Student: The target is a DUF6538 domain-containing protein from Shewanella: MTQPYHDLKSGIWKIRKEISVHLRPFLDGKVELKRSLGTKDAYEAKTTAGGVIVEFESAIALLRQEKEQKITPALLV

The starting nanobody, numbered sequentially along its chain, is: QLQLVESGGGLVQAGGSMRLSCAASRNIAYMIVGWHRQAPGKQRELVAKISKKGTRYADSVKGRFTISRDNTKNTVYLQMNSLKVEDTAVYYCAALDHGGSRLYWGQGTQVTVSS

Predicted structure:
Amino acid sequence: MTQPYHDLKSGIWKIRKEISVHLRPFLDGKVELKRSLGTKDAYEAKTTAGGVIVEFESAIALLRQEKEQKITPALLV
Amino acid sequence: QLQLVESGGGLVQAGGSMRLSCAASRNIAYMIVGWHRQAPGKQRELVAKISKKGTRYADSVKGRFTISRDNTKNTVYLQMNSLKVEDTAVYYCAALDHGGSRLYWGQGTQVTVSS
Repeated sequence: MTQPYHDLKSGIWKIRKEISVHLRPFLDGKVELKRSLGTKDAYEAKTTAGGVIVEFESAIALLRQEKEQKITPALLV
Repeated sequence: QLQLVESGGGLVQAGGSMRLSCAASRNIAYMIVGWHRQAPGKQRELVAKISKKGTRYADSVKGRFTISRDNTKNTVYLQMNSLKVEDTAVYYCAALDHGGSRLYWGQGTQVTVSS
């Protein structure tokens, strides 16, 4: 599902995870979590990606919890 | 890397006040910074959050707690007034760095509110 991709402009491997539309207000409207894996090597990227995926999942879980607490998002007027 | 160190916790009587500090090892002015807490046997919960778009509070602390930051000291504060026994928890500072989408946590500071 979430997997590293090769950014052809930089040659660096990256990973991204889209934030569900309903969660974006809880992170100032941010559309996705995105991180450079800091390498042009596909093997090194794969070995690093697992930890980043866990970090992204933890951040998403906090947003879900914040939504369940009914804390008002930053962009409500 | 970013280090976050919480301080200012301790023992306080109900109705009292306390200020927590979250000192960062580098500039955090552009980040989303939050205070979370975890009471024994409970899930960690968001207490207060500060970003460029403003501040947010859990309903349970609204009107009693204030989050603020001093960018000259790379420090975020949580002023806690009218403390209740229910506010007893370990309080953690968290910062989200947009550039790498990395969430950093401090080690926590204990706040104990006695009746």

Tutor: All the structures and binding changes we discuss are computed, not measured.

Student: What does Ser51Asn do in the binder's CDR2?

Tutor: It scores below the starting design. Serine hydrogen bonds to target Asp28, and asparagine keeps that bond while also packing against the aspartate. The contacts don't explain the decline.

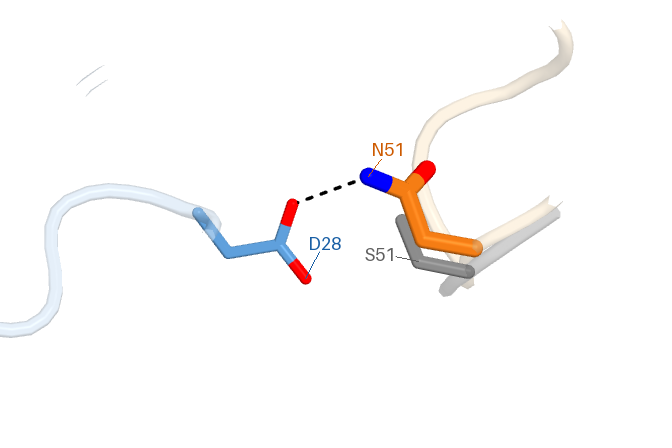
Ser51Asn beside target Asp28, with the old side chain in gray, the new one in orange and the target in blue. Here and below, any dashes link polar atoms that lie close in one sampled model; the description keeps to bonds found in a majority of the models.

Student: And Gly100Tyr, in CDR3?

Tutor: That is predicted to be harmless but no help, so the starting design remains the current lead. Both residues hydrogen bond to target Arg35 through their backbone, and the added ring finds no contact of its own.

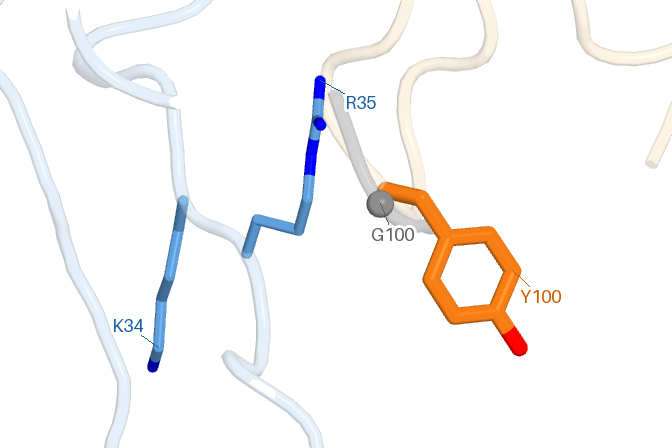
Gly100Tyr with target Lys34 and Arg35.

Student: How about Arg56Thr + Leu103Asp?

Tutor: This variant is predicted to bind much more weakly, and has no reliable bound structure. In the current lead, CDR2's Arg56 rests against target Pro73 and Ala74, and CDR3's Leu103 against target Leu62. A carboxylate beside that leucine could be costly, but so could shortening the arginine.

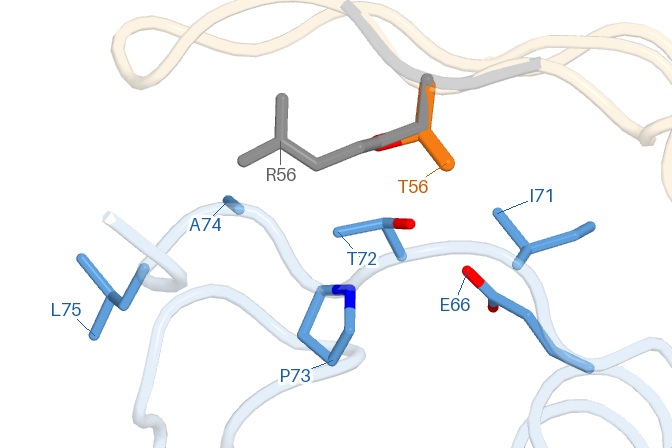
Arg56Thr, overlaid on the earlier design's pose, near target Glu66, Pro73 and Ala74.

Student: What happens with Lys53Tyr in CDR2?

Tutor: The modelled interaction gets far weaker. Lysine lies against target Asp28 and hydrogen bonds to its backbone. With tyrosine the binder cannot be placed confidently, so the cause stays uncertain.

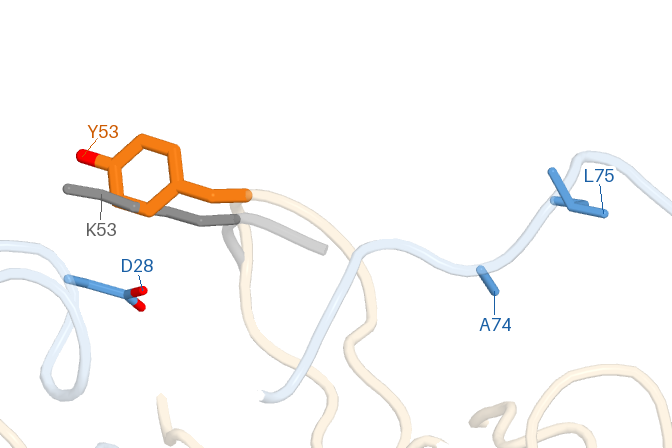
Lys53Tyr with target Asp28, Ala74 and Leu75.

Student: Back in CDR3, what about Ser101Gln?

Tutor: It is predicted to be harmful. Serine nestles against target Leu33 and Phe56 and hydrogen bonds to the backbone of target Lys34, while its own backbone bonds to target Arg35. Glutamine keeps only the Arg35 bond and leans on Lys34 instead. It is probably too long for this niche beside the target's strand.

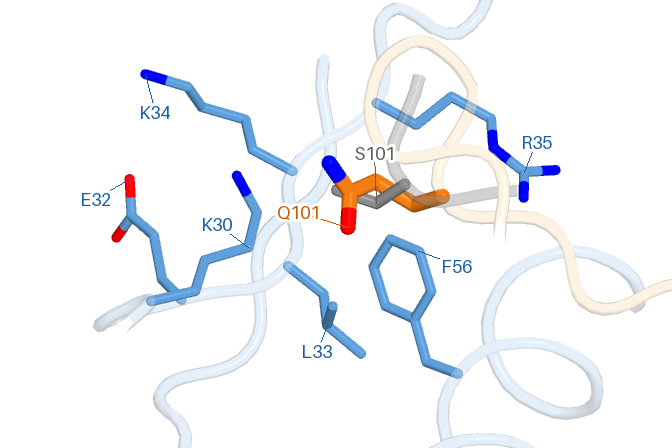
Ser101Gln among target Leu33, Lys34, Arg35 and Phe56.

Student: How does Lys49Asn + Arg102Ser fare?

Tutor: It scores far below the current lead, with no dependable binding arrangement. Lys49, in CDR2, normally forms a salt bridge with target Glu66 and a hydrogen bond to the backbone of target Phe26. Arg102, in CDR3, pairs with target Glu55 and lies against target Arg35. Short, neutral replacements probably cannot do those jobs, though this pair doesn't show which loss matters more.

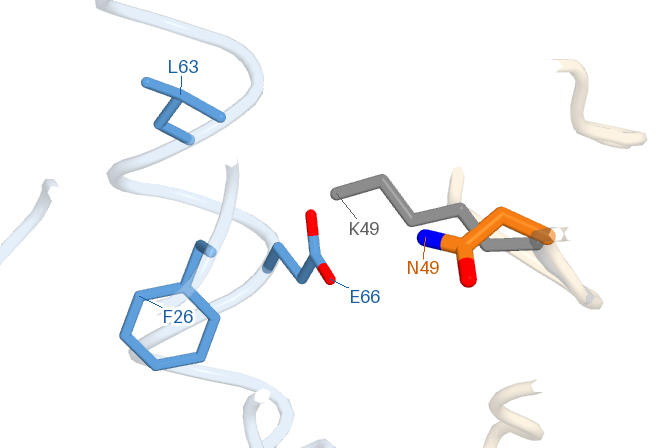
Lys49Asn, superimposed on the earlier design's pose, with target Phe26, Leu63 and Glu66.

Student: And Ser51Met + Gly99Tyr?

Tutor: The modelled interaction is about as strong as before, and neither change is kept. Methionine trades serine's hydrogen bond to target Asp28 for packing against target Leu27 and Asp28. The backbones of binder Lys52 and Lys53 gain bonds to that aspartate, which may compensate. CDR3 position 99 only grazes target Lys34, whether as glycine or tyrosine.

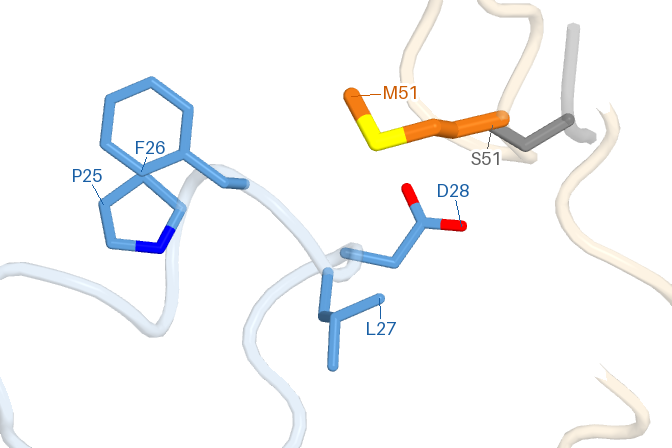
Ser51Met alongside target Pro25, Phe26, Leu27 and Asp28.

Student: What does Arg102Gln do by itself?

Tutor: It is predicted to be very harmful, leaving no trustworthy model of the complex. So the binder's arginine matters individually, despite sitting near the like charge of target Arg35. Glutamine is shorter and cannot form the salt bridge to target Glu55, so lost reach, lost charge or both could be responsible.

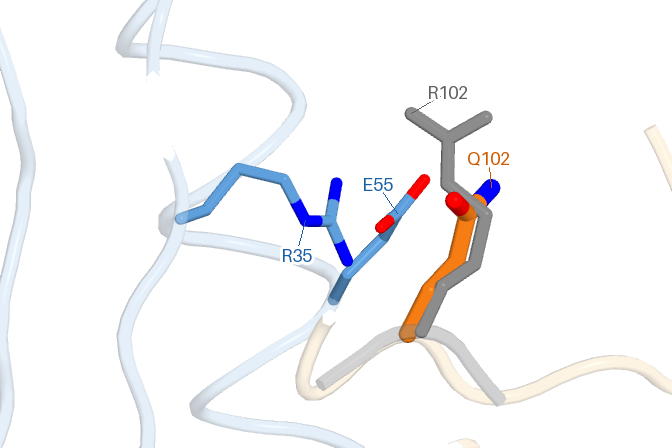
Arg102Gln with target Arg35 and Glu55.

Student: What about Arg56Met + Arg102Asp?

Tutor: This variant scores far below the current lead, and its placement is again uncertain. Aspartate might seem a good partner for target Arg35, but it is short and could repel target Glu55. The result fits the other replacements of binder Arg102, although disturbing Arg56's packing against target Pro73 and Ala74 may contribute.

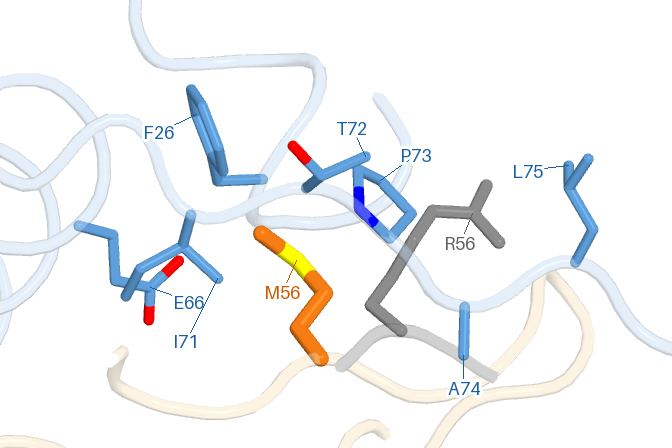
Arg56Met near target Phe26, Glu66, Pro73 and Ala74.

Student: What comes of Ile32Ser + Gly100Asp?

Tutor: It is predicted to bind more tightly, and becomes the current lead with both changes carried forward. In CDR1, Ile32 packs against target Leu27 and Asp28, which serine hardly reaches. Asp100 retains the backbone bond to target Arg35. Meanwhile, binder His98 gains packing on target Leu27 and a backbone hydrogen bond to target Lys30.

Perhaps the smaller serine lets CDR3 settle, or the aspartate suits the positive charge of target Lys34 and Arg35, though it forms no salt bridge. Neither change can take the credit alone. Binder Arg102 also loses its bridge to target Glu55, suggesting that this bridge is not its whole value.

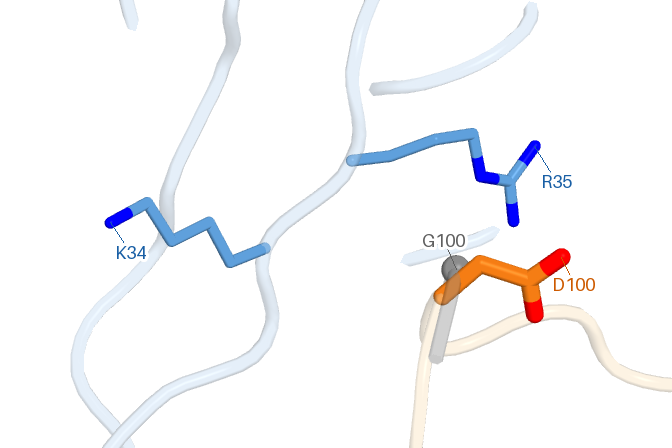
Gly100Asp next to target Lys34 and Arg35.

Student: On that background, what does His98Trp do in CDR3?

Tutor: The modelled interaction gets weaker. Tryptophan preserves histidine's packing on target Leu27 and its backbone bond to target Lys30, and adds packing against target Asp28 and Lys30. No lost contact explains the result, though the bulky ring may be a poor match for this charged loop.

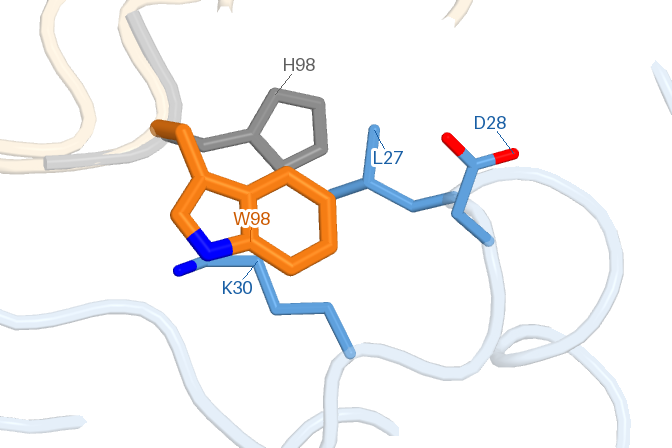
His98Trp with target Leu27, Asp28 and Lys30.

Student: And Ser51Pro + Lys52Val, both in CDR2?

Tutor: Together they are predicted to be harmful. Proline touches target Asp28 but lacks serine's hydrogen bond, while valine makes a backbone bond to that aspartate, which Lys52 only brushes. Other contacts shift too: binder Lys53 loses its packing on target Asp28 and binder Leu46 on target Ile71, although binder Arg56 gains a salt bridge to target Glu66. The two stiffer residues may reshape the loop unfavorably.

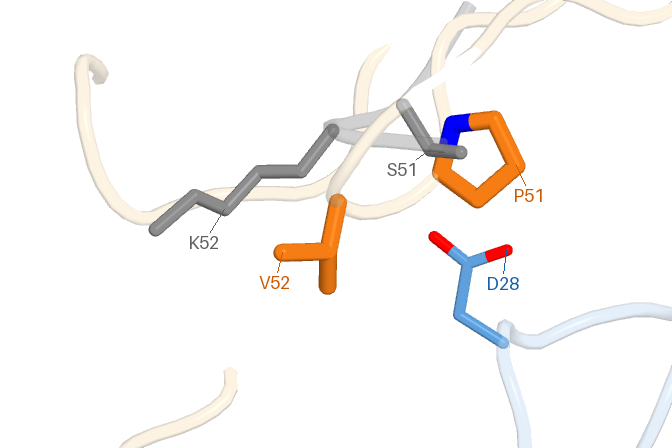
Ser51Pro + Lys52Val beside target Asp28.

Student: How does Leu103Ser compare?

Tutor: It scores level with the current lead and is not adopted. Leucine packs against target Leu62 and makes a backbone bond to target Glu55, whereas serine just skims target Ala59. New contacts from binder Lys52 and His98 to target Asp28 may offset the loss. The leucine appears dispensable here, though that doesn't show that the earlier aspartate is tolerated.

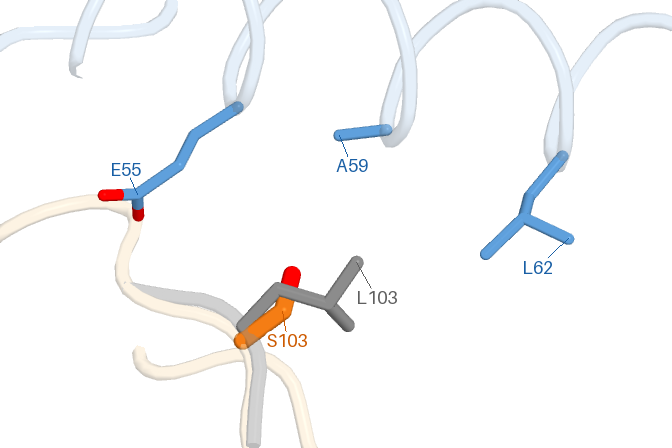
Leu103Ser with target Glu55, Ala59 and Leu62.

Student: What about Lys49Val?

Tutor: The variant is predicted to bind far more weakly, and no convincing complex emerges. Valine has no amino group to pair with target Glu66 or donate a hydrogen bond to the backbone of target Phe26. Since this change stands alone, it points to the binder's lysine as an anchor.

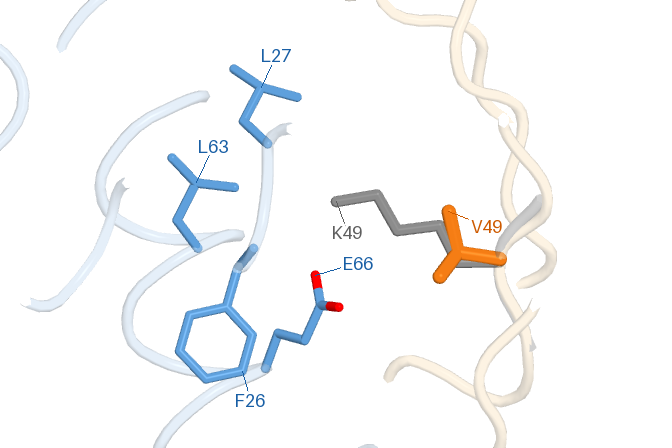
Lys49Val, placed on the earlier design's pose, among target Phe26, Leu27, Leu63 and Glu66.

Student: What happens with Lys53Tyr + Ser101Asp?

Tutor: The pair is predicted to be harmless, with no gain, so the current lead stays. Tyrosine rests on target Asp28 as lysine does. Aspartate keeps all of Ser101's contacts and adds a salt bridge to target Lys30, while binder Tyr57 and Lys62 lose hydrogen bonds to target Thr72.

Recall that Lys53Tyr alone is very damaging in the starting design. Asp101 may compensate, or the lysine may matter less in this lead, where it already lacks its hydrogen bond.

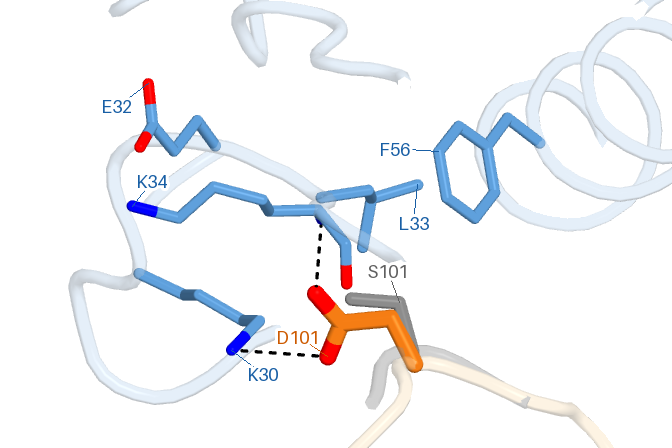
Ser101Asp among target Lys30, Leu33, Lys34 and Phe56.

Student: And Leu96Phe, in CDR3?

Tutor: The modelled interaction gets stronger, making this the current lead. Leucine packs only against target Leu27, while phenylalanine reaches target Lys30 and Leu33 as well. Its larger, flat ring plausibly fills the space between the two leucines and the lysine's hydrocarbon stem, spanning the target's loop and strand.

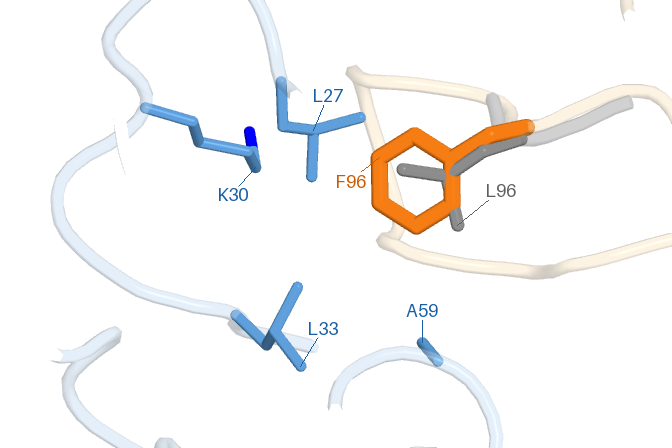
Leu96Phe with target Leu27, Lys30, Leu33 and Ala59.

Student: What does Phe96Ile + Ser101Gln do?

Tutor: It scores far below the current lead. Isoleucine touches only target Leu27, giving up the ring's extra reach. Glutamine again loses the packing on target Phe56 and the bond to the backbone of target Lys34, and binder His98 loses its backbone bond to target Lys30. Given the single changes at these positions, both probably contribute. Binder Arg102 regains its salt bridge to target Glu55 without rescuing the variant.

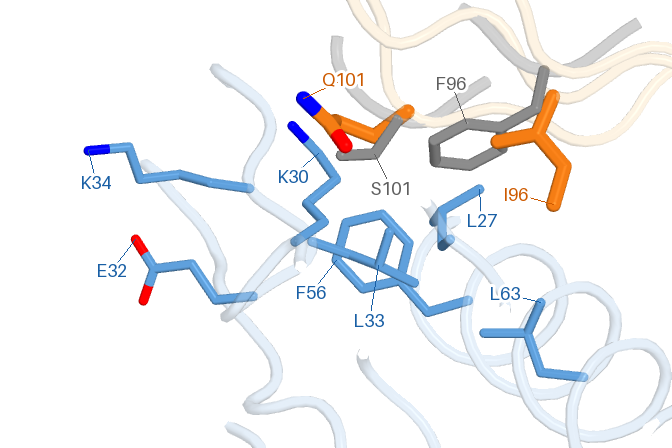
Phe96Ile + Ser101Gln among target Leu27, Lys30, Leu33, Lys34 and Phe56.

Student: Which design comes out best overall?

Tutor: The one carrying Ile32Ser + Leu96Phe + Gly100Asp. It is predicted to bind far more tightly than the starting nanobody, and its interface is modelled with confidence.

Its sequence is: QLQLVESGGGLVQAGGSMRLSCAASRNIAYMSVGWHRQAPGKQRELVAKISKKGTRYADSVKGRFTISRDNTKNTVYLQMNSLKVEDTAVYYCAAFDHGDSRLYWGQGTQVTVSS

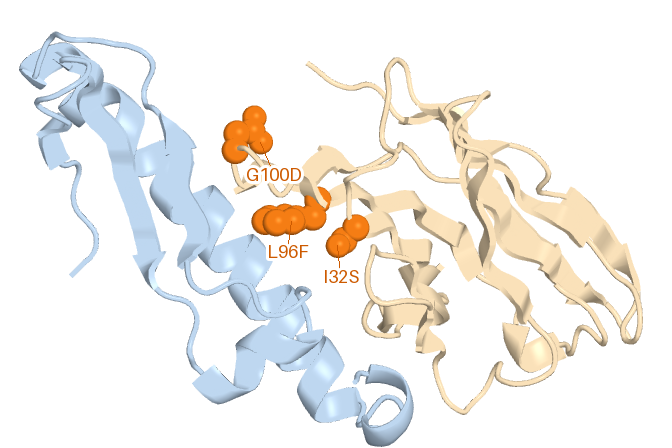
The whole final complex, with the target in pale blue, the binder in pale orange and the side chains changed by Ile32Ser + Leu96Phe + Gly100Asp as orange spheres.

Student: So what does this target want from a binder?

Tutor: The predictions favor two long, positive side chains on the binder: Lys49, reaching target Glu66 and the Phe26 backbone, and Arg102, lying against target Arg35 near Glu55. At binder position 96 they prefer phenylalanine, which covers target Leu27, Lys30 and Leu33. Binder position 101 seems to need a compact polar residue that fits against target Leu33 and Phe56 while bonding to the strand. Serine does this, as does aspartate in a paired change. Binder Ser32 and Asp100 are favored together.

The binder's framework also contributes, with Arg44 at target Gln65, Leu46 at target Glu66, Gln69 and Ile71, Lys62 at target Thr72, and Trp105 at target Leu62, though no variant tests these. Binder positions 99, 100 and 103 look comparatively tolerant.

Within the binder, the predictions argue most strongly against replacing Lys49 or Arg102. They also disfavor glutamine at 101, tryptophan at 98, asparagine at 51, Pro51 together with Val52, and Tyr53 alone in the starting background. Around the target's Asp28 loop, extra contact is not enough by itself: added bulk is favored where it can reach both target Leu27 and Leu33.